User: The target is an XRE family transcriptional regulator from Bacteroidales: MTITQDGINITKRFFEAIEILRLDKYIRGVQTFTRNHGINYWNMMTIRKEPDKHILKPEYILWLCDDYNISLEWIMNGNGMFYKSKHNHD
The starting minibinder is: SSELANKIQKMFSQFANAFDEAVNESEDDDEAIEELEKFADKGFDILERFMEAMRNGSDDADYSEIVKELEELMEEFEEFIARRKAKKQ

Computed backbone of the complex, before any changes:
Amino acid sequence: MTITQDGINITKRFFEAIEILRLDKYIRGVQTFTRNHGINYWNMMTIRKEPDKHILKPEYILWLCDDYNISLEWIMNGNGMFYKSKHNHD
Amino acid sequence: SSELANKIQKMFSQFANAFDEAVNESEDDDEAIEELEKFADKGFDILERFMEAMRNGSDDADYSEIVKELEELMEEFEEFIARRKAKKQ
Repeated sequence: MTITQDGINITKRFFEAIEILRLDKYIRGVQTFTRNHGINYWNMMTIRKEPDKHILKPEYILWLCDDYNISLEWIMNGNGMFYKSKHNHD
Repeated sequence: SSELANKIQKMFSQFANAFDEAVNESEDDDEAIEELEKFADKGFDILERFMEAMRNGSDDADYSEIVKELEELMEEFEEFIARRKAKKQ
């Protein structure tokens, strides 16, 4: 089965979120996330390299959003603010 | 051939596990992570050639070349890890 364009775009936004967190100094890189959740780093990087051929597990999205207060809507469809609305952080 | 293709798949599985361990042991060392990413790039290049060879129904000569490249990469990787462990004291 071929991964759809929606799936590719969601995976790309997941890795864009990782980069935003790194630039905002919350993590050193994707290895912070993979170690925290026992995810094999090589396997994660394979998904990043070829998002049209490898499925991102949906729980990774849930975990990233919960860990760093990221908007699930932003990851899933690119809409709204990147971080969940908090009065003090906008 | 199915035998060489299976060997290559097993080698990648072994590499992936060793790579993950090295990354986890080096999480706070930006220079080590940068070096490890260079090994990952080489591994991805070999993986792409392996997947293409499988799609094209390549013969044993093509698979044997991939085995050689992957063995060389894994040897370089093990030497890098050994040097890092000697430095960490």
Where do they meet?

Expert: Binder helices 1 and 2 gather around target Y41 and W42, while the connecting loop and its neighbors meet target R28, Q31 and R35. All structures and outcomes here are computed predictions, with no experimental measurement behind them. Each round makes swaps in the template, the best binder so far.

User: What does F44Y do?

Expert: The calculation is indifferent to F44Y, so the template stays. On helix 2, tyrosine still lies against target W42, T46 and K49 but loses M45. Its added hydroxyl brings no evident benefit.

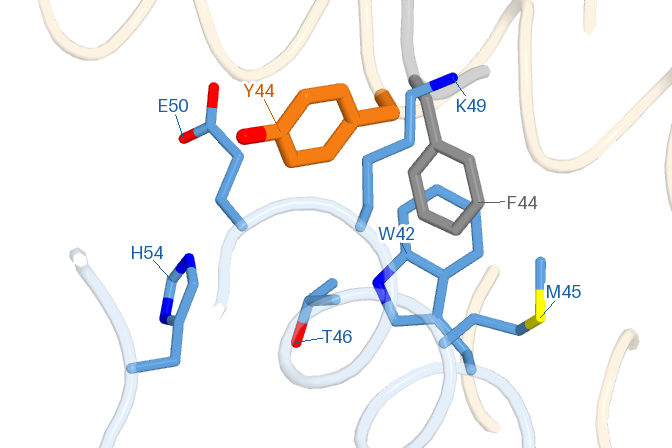
F44Y, with the old side chain gray, the new one orange, and target W42, M45, T46, K49, E50 and H54 blue. In every panel, a dashed line is a polar contact in that particular model; the discussion ignores those that don't recur across predictions.

User: And F12I with I33Y?

Expert: The pair is disfavored. Binder Y33 adds a hydrogen bond to target Q31, but position 12 on helix 1 loses its hold on target W42. Either swap could be responsible.

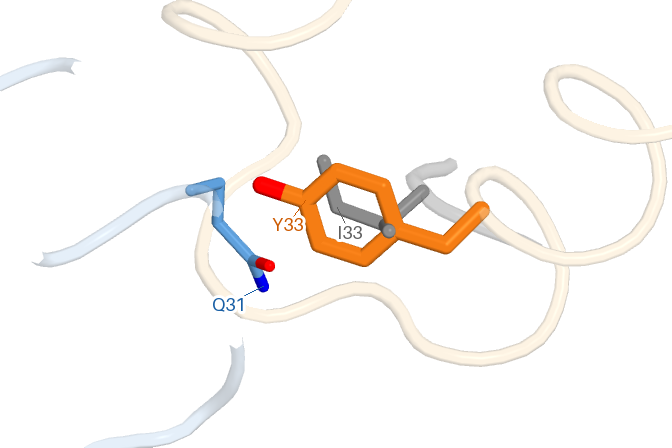
I33Y beside target Q31.

User: What about D20V, V23G and D30E?

Expert: These are strongly disfavored, and the binder cannot be placed reliably. In the template, D20 hydrogen-bonds to the backbone of target Y41, V23 rests against that residue, and D30 pairs with target R28. Valine's side chain cannot make that hydrogen bond, and glycine removes packing, both plausible costs.

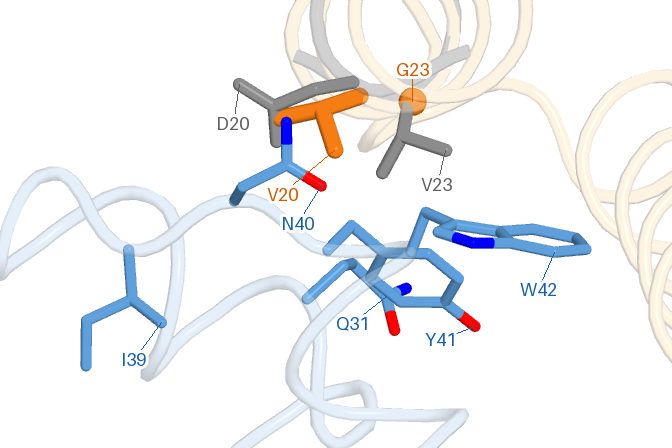
D20V and V23G laid onto the earlier pose, near target Q31, N40 and Y41.

User: How do D28Y, G43F and R55K fare?

Expert: The calculation strongly disfavors them and finds no dependable arrangement. The template's D28 makes a backbone hydrogen bond to target R28, G43 grazes target W42, and R55 lies near target K53. Phenylalanine might crowd the tryptophan, but no swap is isolated.

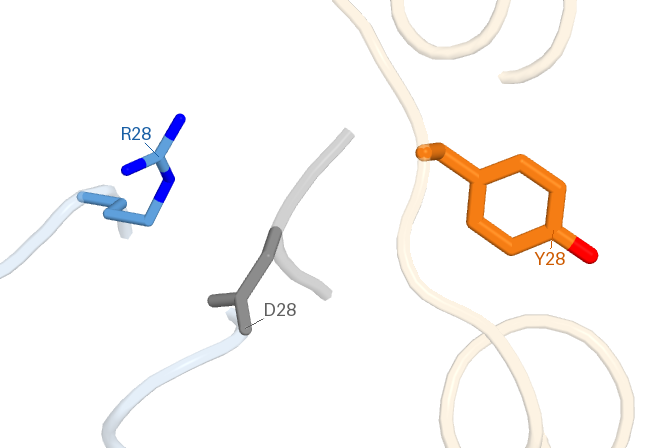
D28Y laid onto the earlier pose, beside target R28.

User: V23M with F44V?

Expert: This round is disfavored. Binder residue 23 trades target Y41 for Q31, while V44 keeps the phenylalanine's partners. The binder shifts, gaining a salt bridge to target K49 but losing hydrogen bonds to target N40 and Y41, which may matter more.

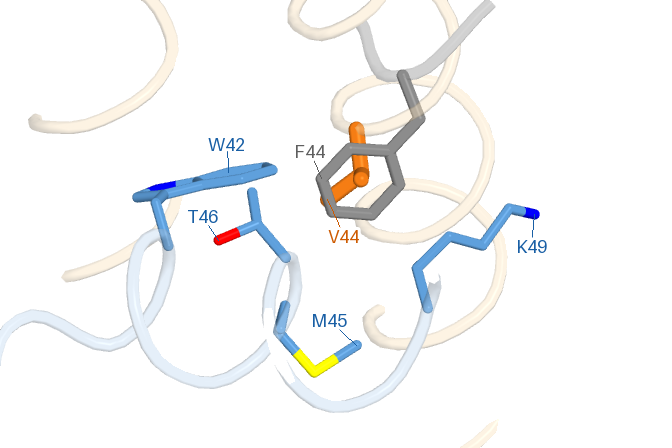
F44V among target W42, M45, T46 and K49.

User: What happens with F15M?

Expert: F15M is favored by the calculation and enters the template. This helix 1 position still touches target W42. Binder F19 leaves target Y41, and binder E37 exchanges its hydrogen bond there for contact with target M45. Flexible methionine may let the helices settle differently.

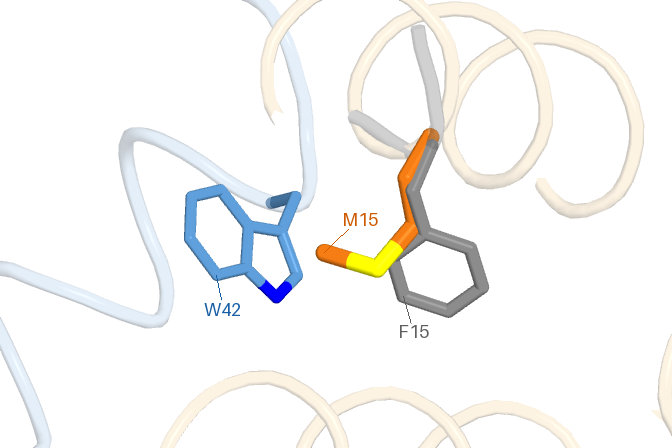
F15M beside target W42.

User: And E3G, M15F and D28E?

Expert: They are disfavored, so M15 stays. The earlier contacts with target Y41 return, and binder E28 adds packing against target R28. Position 3 has no lasting target contact either way, though glycine could weaken helix 1. The contacts leave the cause unclear.

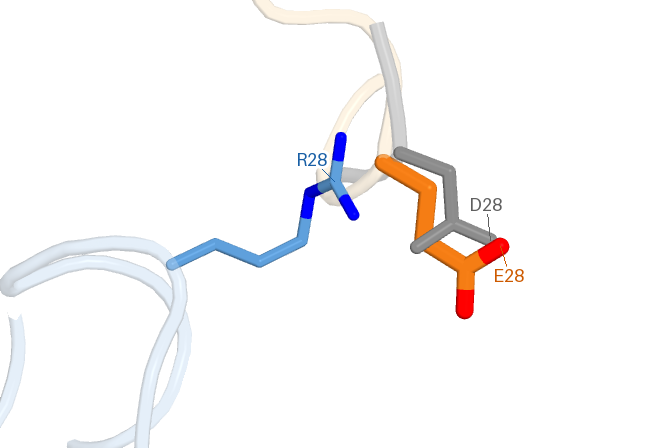
D28E beside target R28.

User: What about K7R, A16G and D20N?

Expert: The result is about level, and none is kept. Binder N20 preserves aspartate's hydrogen bond to the target Y41 backbone, suggesting the charge is dispensable. Binder G16 only brushes target N40 and W42, while binder N17 gains a hydrogen bond to that N40, perhaps compensating. Position 7 stays off the interface.

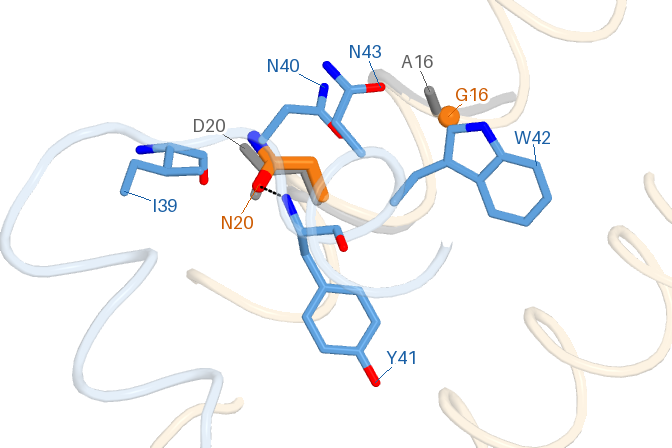
D20N and A16G near target N40, Y41 and W42.

User: V23L alone?

Expert: V23L is heavily disfavored, leaving no trustworthy placement. The template's valine sits against target Q31 and Y41, in a space that may be too tight for longer side chains.

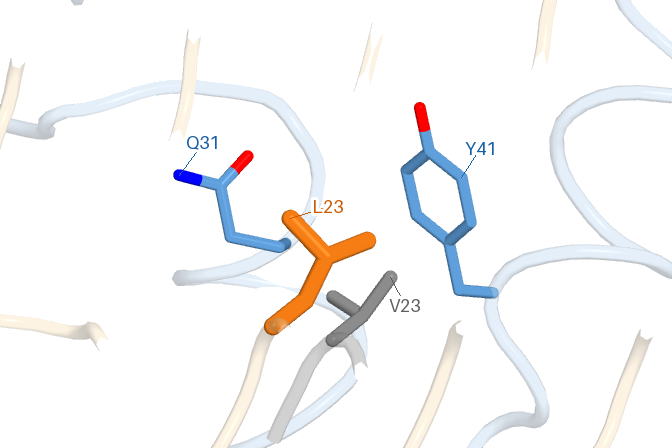
V23L beside target Q31 and Y41.

User: And I33M?

Expert: The calculation has no real preference, so I33 remains. Methionine on helix 2 keeps contact with target Q31 and also reaches Y41, without apparent gain.

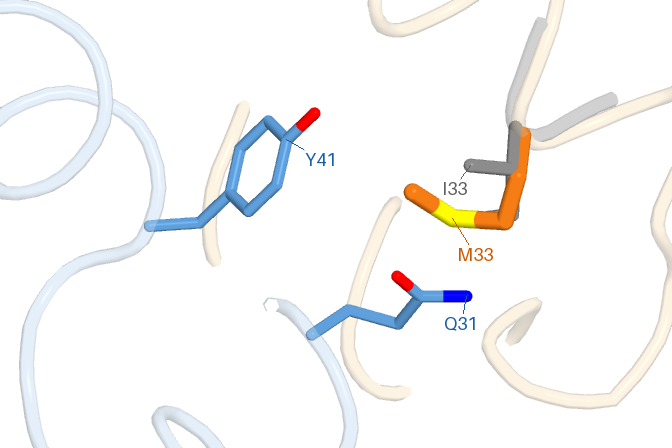
I33M beside target Q31 and Y41.

User: What if D20N, E27A and I33M come together?

Expert: That combination is favored and becomes the template. In the loop, A27 gives up glutamate's salt bridge to target R35 but nestles against target Q31, making a backbone hydrogen bond. Binder D28 now pairs with R35 instead. Binder N20 keeps its hydrogen bond, and M33 reaches target Y41. E27A is the untried ingredient, but it may depend on its companions.

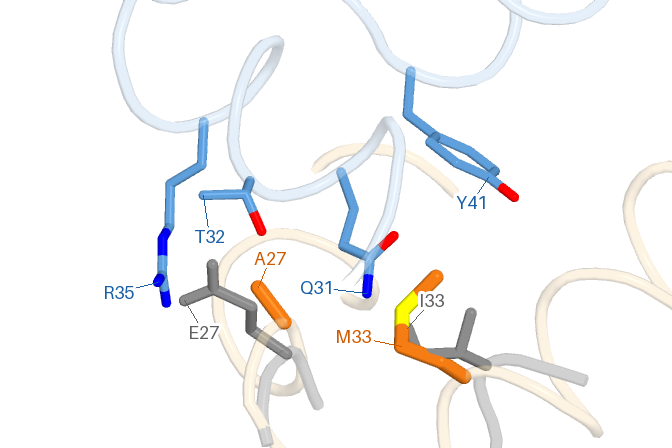
E27A and I33M near target Q31, T32, R35 and Y41.

User: How about A16G with D28E?

Expert: They are neither favored nor disfavored, and the template holds. Binder E28 keeps the salt bridge to target R35 but merely leans on R28. G16 again loosens contact with target N40 and W42, possibly offset by a hydrogen bond from binder N17.

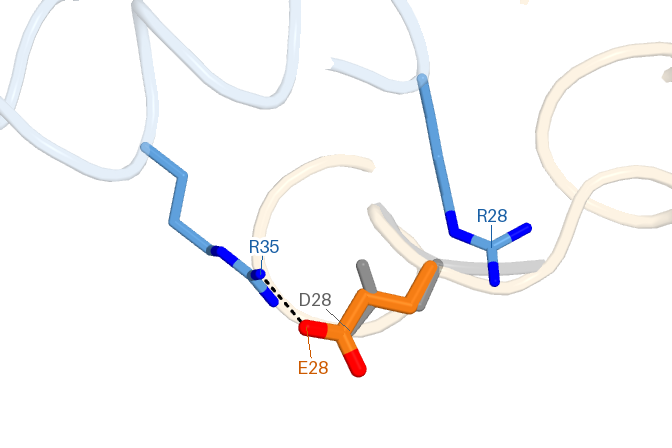
D28E beside target R28 and R35.

User: What does L47P do?

Expert: The calculation disfavors it by a wide margin. Leucine's contact with target W42 disappears, and proline, lacking a backbone amide hydrogen, probably disrupts helix 2.

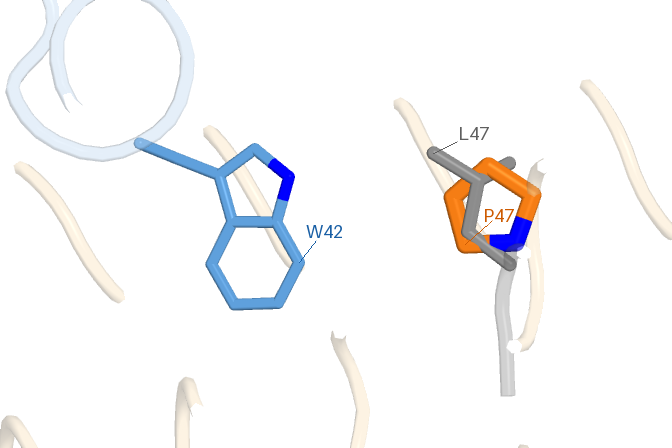
L47P near target W42.

User: F19L, A27H and F44W?

Expert: It is roughly a tie, so these are set aside. Binder L19 adds contact with target Y41, and W44 with target W42. Meanwhile, H27 packs less against target Q31 and binder D28 loses its salt bridges, so gains and losses may cancel.

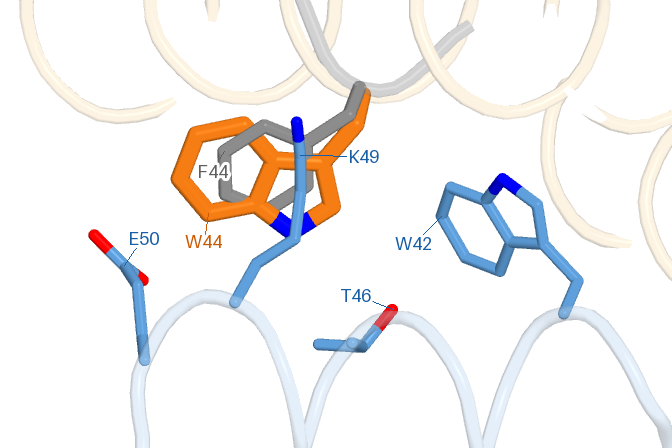
F44W among target W42, T46, K49 and E50.

User: And M33A, L47N and E48D?

Expert: This set is strongly disfavored, with no credible docking. Alanine removes methionine's reach toward target Q31 and Y41, and asparagine puts a polar group where leucine meets target W42. Position 48, near target E50 in the template, stays negative. Lost nonpolar packing is a likely cause.

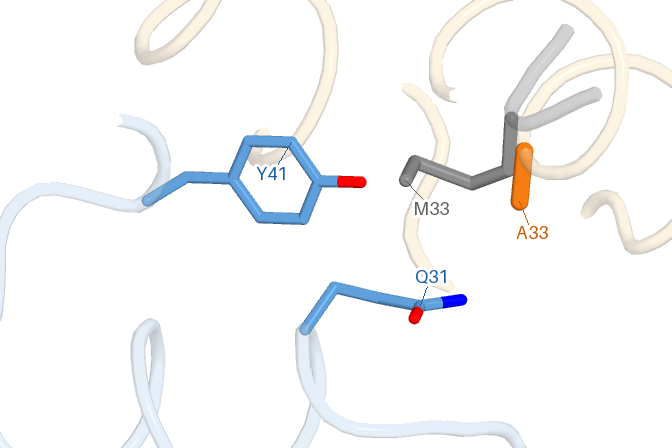
M33A near target Q31 and Y41.

User: What about F12A with A40L?

Expert: The calculation favors the pair, and both are carried forward. Binder F12 only skims target W42 in this template, so removing its ring may cost little. On helix 2, L40 presses against target W42 and M45, plausibly filling space alanine leaves open. Hydrogen bonds also form from binder N17 to target N40 and binder E37 to target Y41.

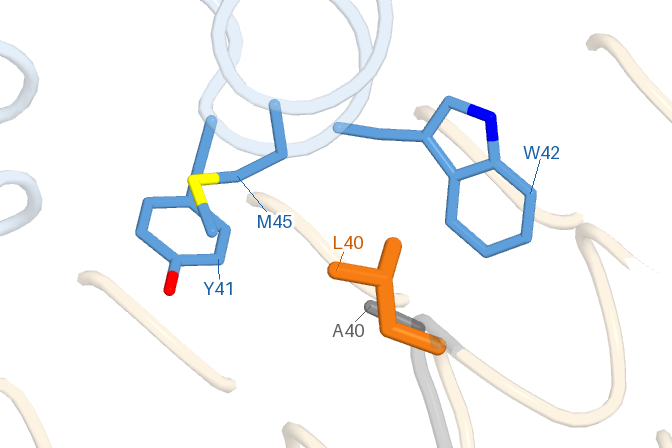
A40L beside target Y41, W42 and M45.

User: And M15F, F19L and E37D?

Expert: Together they are favored and join the template. Binder F15 keeps contact with target W42, L19 keeps W42 but releases Y41, and the shorter D37 retains its hydrogen bond to Y41. Binder L47 also settles against W42. Repacking around that tryptophan may explain the gain, though no single swap can be credited.

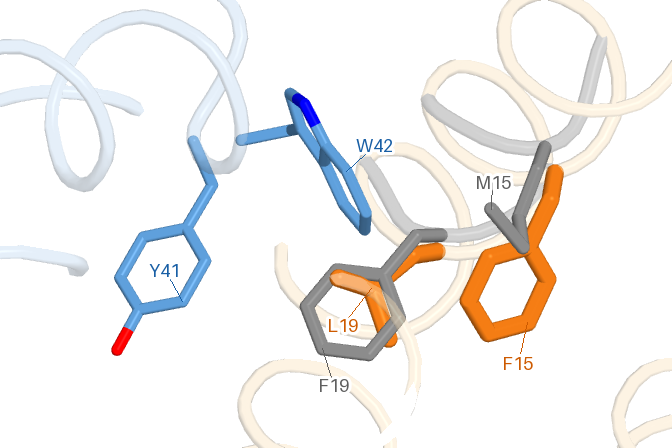
F19L and M15F beside target Y41 and W42.

User: Which design is best overall?

Expert: The template from that round: SSELANKIQKMASQFANALNEAVNESADDDEAMEELDKFLDKGFDILERFMEAMRNGSDDADYSEIVKELEELMEEFEEFIARRKAKKQ
It carries F12A, F19L, D20N, E27A, I33M, E37D and A40L, with position 15 back to phenylalanine. The calculation strongly favors it over the start, and its interface is predicted with confidence.

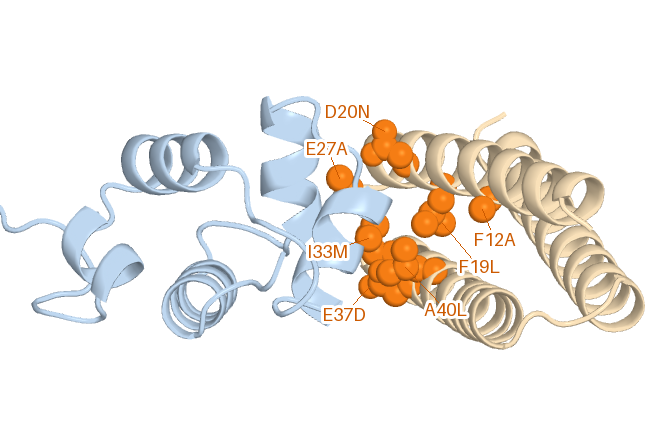
The final complex, with the target pale blue, the binder pale orange, and side chains that differ from the start as orange spheres.

User: What does this target want from a binder?

Expert: The predictions favor a nonpolar cradle for target W42, built from binder F15, A16, L19, L40, F44 and L47. Methionine or phenylalanine can serve at 15, apparently depending on its neighbors, and 44 tolerates other aromatics.

Around target N40 and Y41, they favor hydrogen-bonding side chains at binder 17, 20 and 37. Against target Q31 and Y41, they favor compact valine at 23 and a larger nonpolar residue at 33. Near the loop, the preferred design combines a small A27 with acidic D28 and D30 facing the target's arginines.

The clearest things to avoid are leucine at 23 and proline at 47. Combined swaps also caution, less directly, against glycine or methionine at 23, a nonpolar residue at 20, bulk at 43, and stripping nonpolar surface from 33 and 47.